Designing a nanobody against a SUI1 homolog

The starting design is a 118-residue nanobody (VHH), modelled with all three CDR loops and part of its framework against helices and loops of its target, the protein translation factor SUI1 homolog from the TACK group. All structures and outcomes here are computed predictions, plausible but not checked by measurement.

Target: MVGIEEALGERIKPFDEKEVFEELSKEEQVITIRLETTRWDKQLTIIEGINPKEVNLAELAKKLKTYCACGGTVKNNAIMLQGDHRHKVYDYLTKNGFSKSSITII

Starting design: EVQLVESGGGLVQPGRSLTLSCAASGFTTGAVAMGWYRQAPGKQRELVAAIRFSRTYYADSVKGRFTISRDNAKNSIYLQMNSLRPEDTALYYCARRVLYGGILTGVWGQGTQVTVSS

Numbering is sequential along each chain, not by an antibody scheme. The binder's CDR3 and framework lie against the target helix bearing E17, K18 and F21. CDR2 reaches the end of that helix and the loop around target E54, while CDR1 sits by target N96 and F98. Every swap is made in the binder, on the running best, which begins as this design.

Problem: F53->L and R97->H come together. In CDR2, F53 rests against target E27, E54, V55 and F98; in CDR3, R97 forms a salt bridge with target E17 and touches F21. Is this design predicted to bind more tightly than the running best?

Solution: No; predicted binding is weaker. The model cannot place the binder reliably, and neither swap can be singled out.

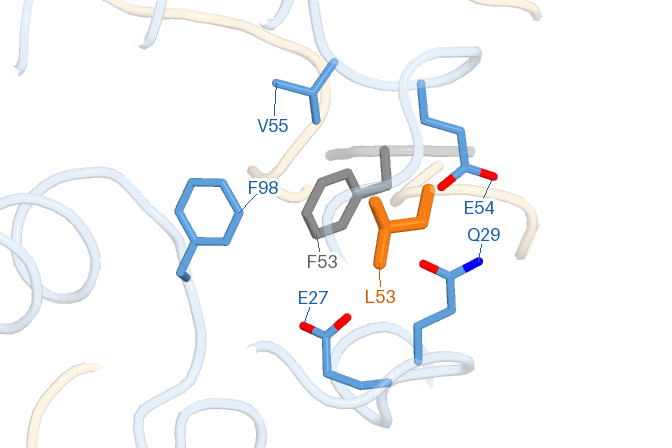
F53->L, old side chain gray and new orange, with target E27, E54, V55 and F98 in blue. Here and below, any dashes link polar atoms that lie close in one sampled model; only those that persist from model to model count as bonds in the text.

Problem: G102->D alters a CDR3 glycine whose backbone hydrogen-bonds to target K18. Would dropping it mean missing a better predicted binder?

Solution: No, it is expected to bind about the same, and it is not carried forward. D102 keeps the hydrogen bond and adds a salt bridge to target K18, while binder R55 gains contact with target K26. The new charge pair may barely repay the cost of shedding water.

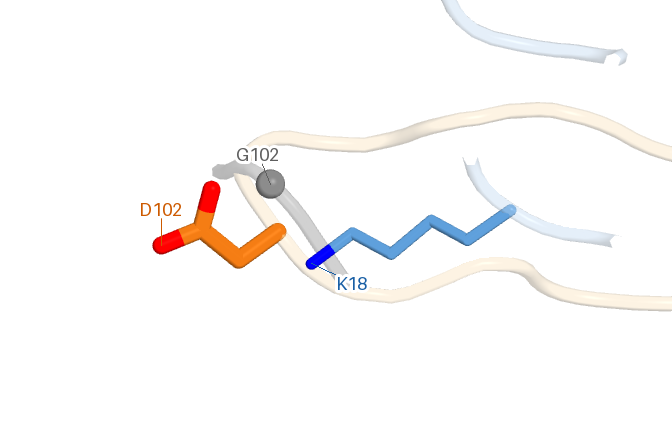
G102->D beside target K18.

Problem: In CDR2, I51->M accompanies R55->Y. I51 grazes target L24, while R55 lies against it and hydrogen-bonds to the target K26 backbone. Categorise the predicted effect: affinity-enhancing, affinity-reducing or affinity-neutral.

Solution: Affinity-reducing, in the model. No trustworthy arrangement emerges, and either swap could be responsible.

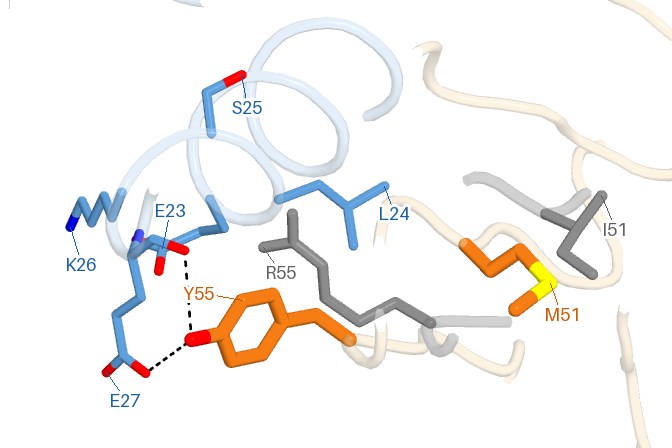
I51->M and R55->Y near target E23 through E27.

Problem: F53->Q replaces the ring touching target E27, E54, V55 and F98. Is the design likely to gain or lose affinity?

Solution: It is predicted to lose affinity. Its contacts are uncertain, but a flexible, polar glutamine probably covers the hydrophobic target V55 and F98 less well than phenylalanine.

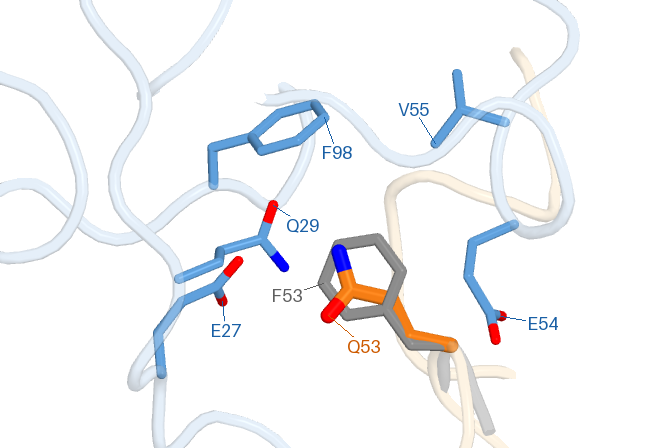
F53->Q overlaid on the earlier pose, near target E27, E54, V55 and F98.

Problem: In CDR2, R52 hydrogen-bonds to the backbone of target L24, S25 and G97, leans on the first two, and pairs with target E27. Does R52->H bring about stronger predicted binding?

Solution: No, computed binding weakens, with no dependable pose. Histidine is shorter and mostly uncharged, so it probably cannot serve several backbone oxygens and a carboxylate at once.

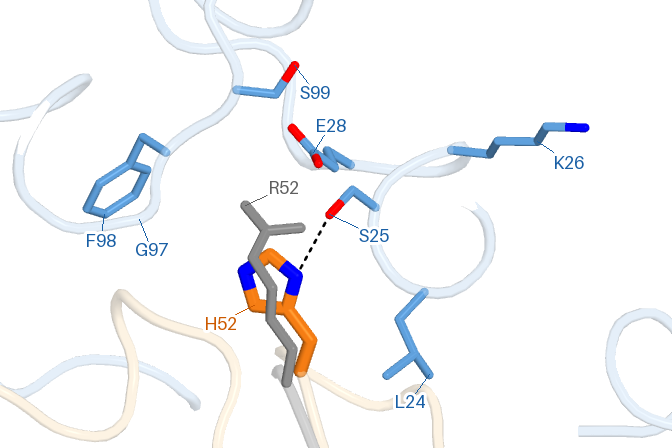
R52->H near target L24, S25 and G97.

Problem: R55->Q changes the arginine that meets target L24 and the K26 backbone. Can it out-bind the running best in the model?

Solution: No, it is predicted to fall short, and its placement is unresolved. Glutamine can still donate hydrogen bonds, so the missing ingredient may be reach, or positive charge near this acidic stretch of the target.

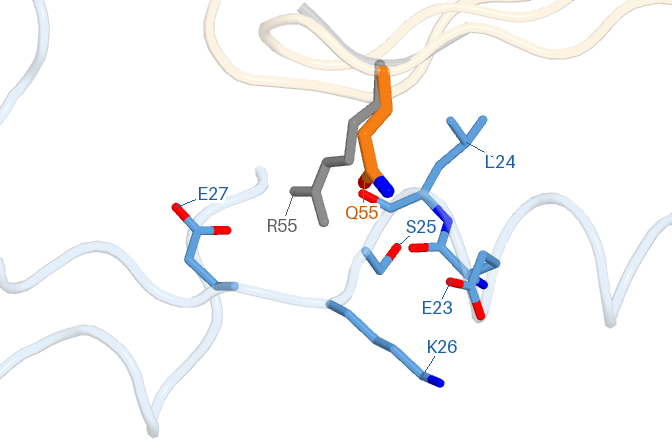
R55->Q overlaid on the earlier pose, near target E23 through E27.

Problem: R52->F puts a phenyl ring where arginine engages target L24, S25, E27 and G97. Is tighter binding expected?

Solution: No; modelled binding is weaker, and no clear pose is found. Phenylalanine offers neither charge nor side-chain hydrogen bonds, which suggests, as with histidine, that a flat ring cannot stand in for arginine here.

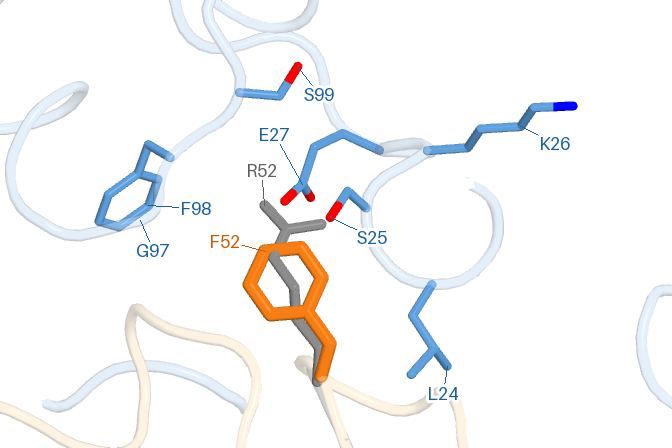
R52->F near target L24, S25, E27 and G97.

Problem: R97->A trims the side chain that pairs with target E17 and lies against F21. Would discarding it mean missing a better predicted binder?

Solution: No, discard it; predicted binding declines. The new contacts cannot be read reliably, but alanine cannot make the salt bridge and presumably covers less of target F21.

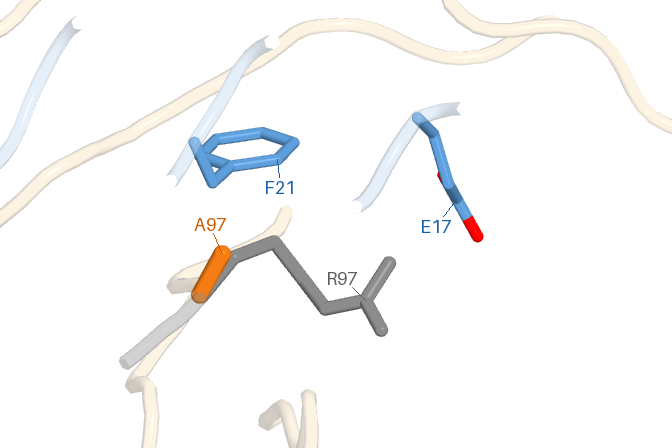
R97->A overlaid on the earlier pose, beside target E17 and F21.

Problem: R55->W comes with L104->R. R55 contacts target L24 and K26, and L104 in CDR3 nestles against target E17, K18 and F21. Is the pair predicted to be affinity-enhancing, affinity-reducing or affinity-neutral?

Solution: Affinity-reducing, by prediction, with no settled pose. An arginine next to target K18 might be repelled, but its effect cannot be separated from the tryptophan's.

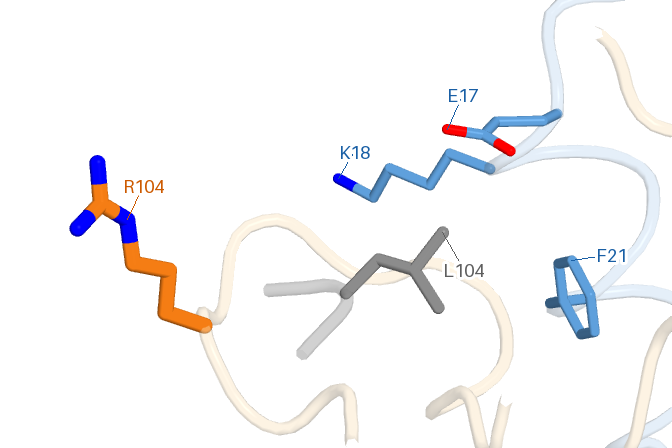
L104->R overlaid on the earlier pose, near target E17, K18 and F21.

Problem: T28->E is paired with S54->H. In CDR1, T28 brushes target V55, E59, L60 and K63; in CDR2, the S54 backbone hydrogen-bonds to target E54. Assess whether affinity is likely to rise or fall.

Solution: It is expected to fall. The modelled complex is too uncertain for contacts to explain why.

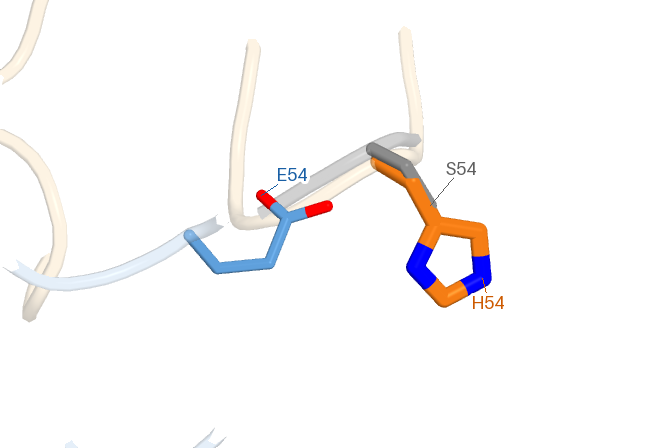
S54->H overlaid on the earlier pose, beside target E54.

Problem: A33->G removes a methyl group from a CDR1 residue that sits against target F21. Does stronger predicted binding result?

Solution: Yes, computed binding strengthens, and this becomes the running best. G33 only skims target F21. Binder A31 now meets target G97, the binder S54 backbone bonds to target E27, and binder R55 touches target E23. Binder R52 loses its salt bridge to target E27, and R55 its bond to the target K26 backbone. Glycine may give the neighbouring loops room to settle differently.

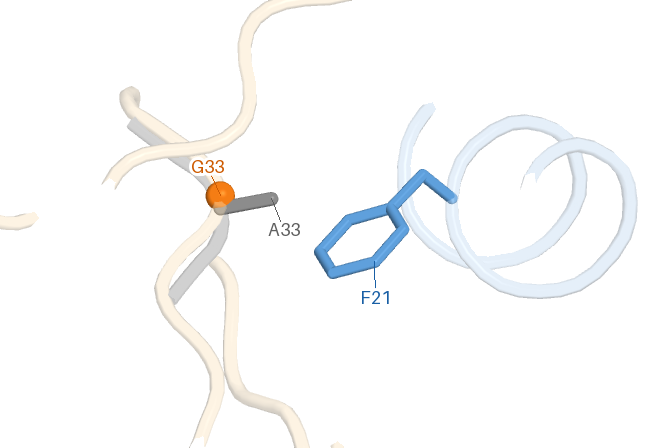
A33->G beside target F21.

Problem: T28->I and T29->S change adjacent CDR1 residues. T28 lightly touches target V55, N56, E59, L60 and K63, and T29 grazes target E54 and V55. Can this design out-bind the running best in the model?

Solution: Yes, it is predicted to, and both swaps join G33 in the running best. I28 has no lasting contact, but S29 rests on target V55 and binder F27 now lies against target E59, L60 and K63. Binder V32 leaves target N96, and binder F53 leaves target Q29 and F98. The gain may come from seating the F27 ring, though neither swap can be credited alone.

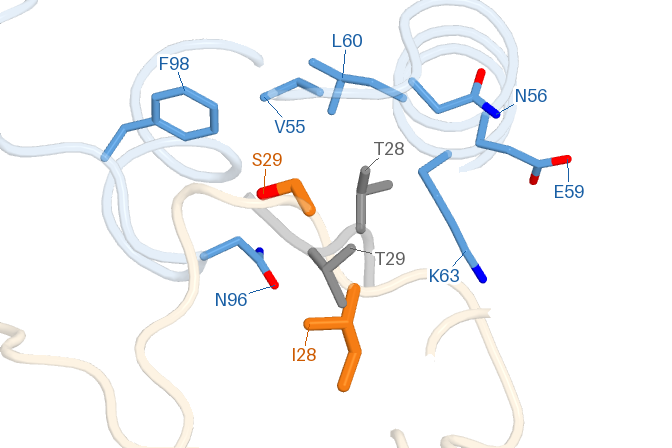
T28->I and T29->S near target V55, E59, L60 and K63.

Problem: S29->F enlarges the residue resting on target V55. Is the design predicted to bind more tightly?

Solution: No; predicted binding is far weaker. F29 only brushes target E54. Binder F27 loses target E59, L60 and K63, although binder I28 picks up target E59 and K63. The bulky ring probably does not fit where serine sat and displaces the loop.

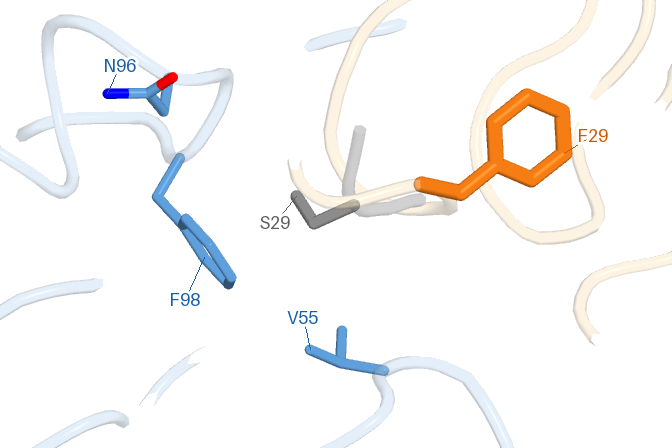
S29->F near target V55, N96 and F98.

Problem: F27->R comes with R52->M. F27 covers target E59, L60 and K63, while R52 engages target L24, S25 and G97 and again pairs with target E27. Would dropping this design mean missing a better predicted binder?

Solution: No, drop it; computed binding declines sharply, and no credible pose remains. Methionine lacks arginine's charge and hydrogen-bond donors, and R27 may suit target L60 and K63 poorly, but their shares of the loss are unknown.

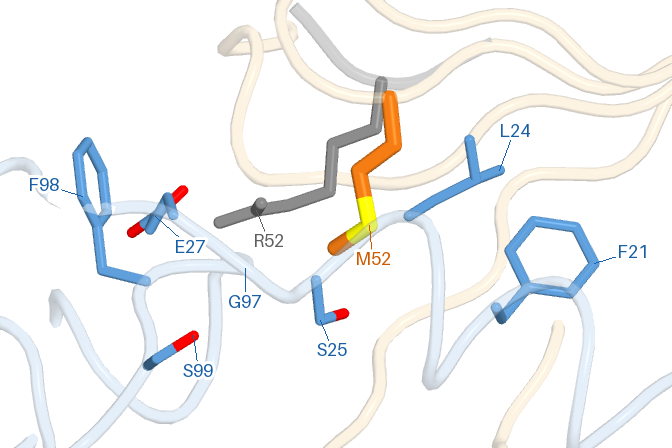
R52->M overlaid on the earlier pose, near target L24, S25, E27 and G97.

Problem: R55->W is combined with Y100->T. R55 now bonds to the backbone of target E23 and K26, forms a salt bridge with E23 and touches L24. In CDR3, Y100 lies along target T94 and K95. Categorise the predicted effect on affinity: enhancing, reducing or neutral.

Solution: Strongly affinity-reducing, in the model. W55 instead touches and hydrogen-bonds to target E27, and T100 holds no steady contact. Binder V98 loses target G97, and binder L99 loses target F21. Loosening both CDR2 and CDR3 probably outweighs the new bond.

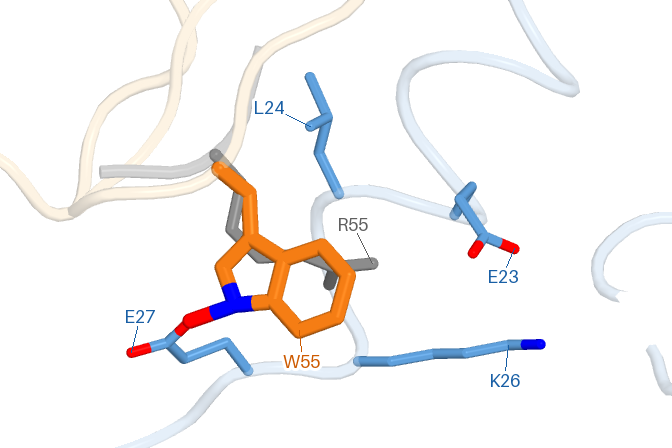
R55->W near target E23, L24, K26 and E27.

Problem: R97->F replaces the arginine that pairs with target E17 and touches F21. Is a gain or a loss of affinity likely?

Solution: A loss is predicted. F97 contacts target F15 and F21, but the pose shifts, and binder R96, V98 and L99 lose their respective contacts with target N96, G97 and K18. Together with the alanine result, this suggests that the salt bridge matters and that bulk cannot replace it.

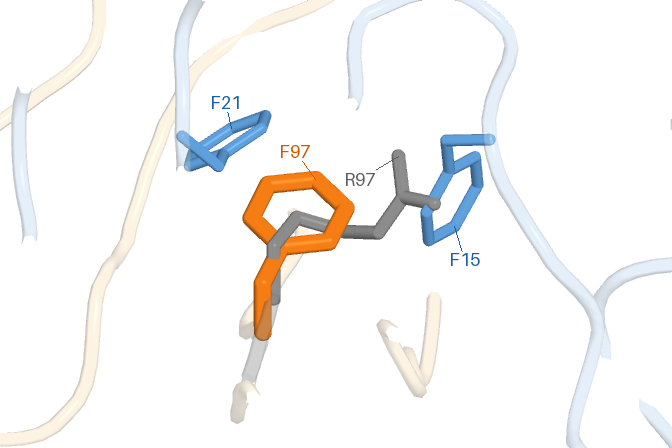
R97->F near target F15 and F21, with the old binder overlaid on the new pose.

Problem: G35->E accompanies R52->M. G35 in CDR1 has no stable target contact, while R52 engages target L24, S25, E27 and G97. Does the pair bring about stronger predicted binding?

Solution: No, modelled binding weakens greatly, and the binder has no reliable placement. Losing the R52 network is a plausible cause, although methionine is never tested alone and E35 may crowd its neighbours.

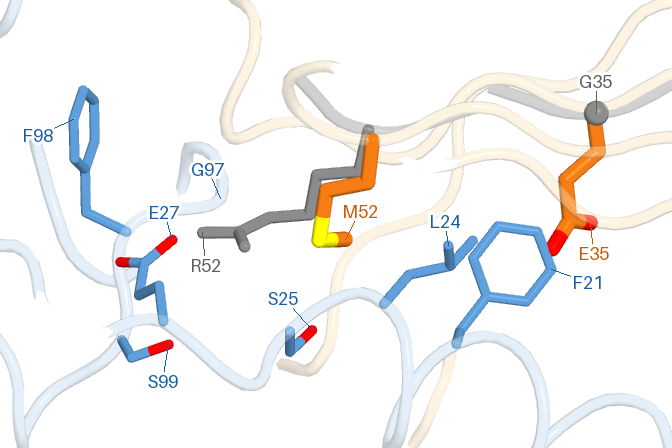
G35->E and R52->M overlaid on the earlier pose, near target F21, L24, E27 and G97.

Problem: R55->K comes with T56->F in CDR2. R55 contacts target E23, L24 and K26, and T56 just reaches target L24. Can this design out-bind the running best in the model?

Solution: No, the prediction is a tie, and the running best stays. K55 keeps target L24 and the K26 backbone bond and adds I4, but loses E23. F56 lies against target M1, V2 and G3, with backbone-to-backbone hydrogen bonds to V2 and I4. These gains may offset the loss, or a possibly mobile chain end may offer little.

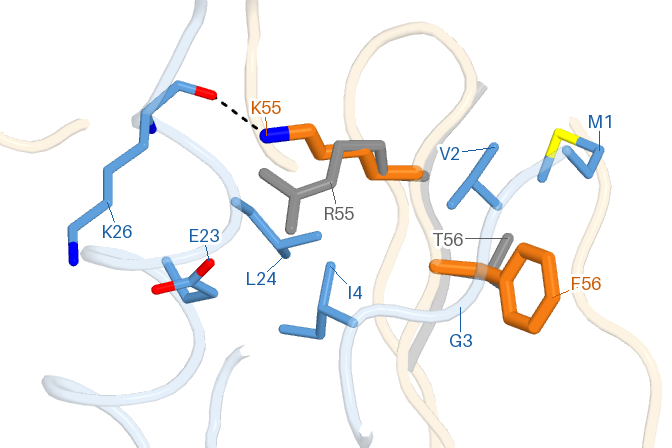
R55->K and T56->F near target M1 through I4, E23, L24 and K26.

The best design overall carries T28->I, T29->S and A33->G. It is predicted to bind far better than the starting design, with moderate confidence in its modelled interface.

Final design: EVQLVESGGGLVQPGRSLTLSCAASGFISGAVGMGWYRQAPGKQRELVAAIRFSRTYYADSVKGRFTISRDNAKNSIYLQMNSLRPEDTALYYCARRVLYGGILTGVWGQGTQVTVSS

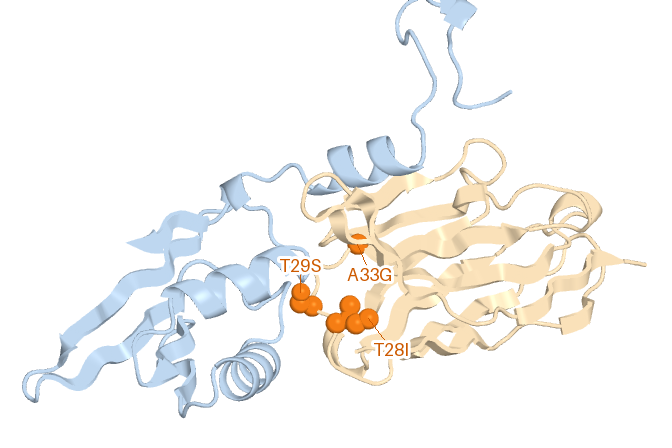
The whole final complex, target pale blue and binder pale orange, with side chains that differ from the start as orange spheres.

The predictions favor a binder that meets the target's acidic residues with long, positive side chains: R97 for target E17, R52 for target E27 and nearby backbone oxygens, and R55 for target E23 and the K26 backbone. Histidine or phenylalanine at binder position 52, glutamine at 55, and alanine or phenylalanine at 97 each lower predicted affinity. Lysine at 55 appears tolerable, but is seen only alongside F56.

Around these charges, the favored design covers target F21 with binder L47, A50, L99 and L104, and keeps phenylalanine rather than glutamine at binder position 53. In CDR1, the predictions favor glycine at 33 and the I28 and S29 pair, with F27 lying against target E59, L60 and K63. They argue against a large ring at binder position 29, and against assuming that an extra salt bridge or more contact with the target's N-terminus will tighten binding.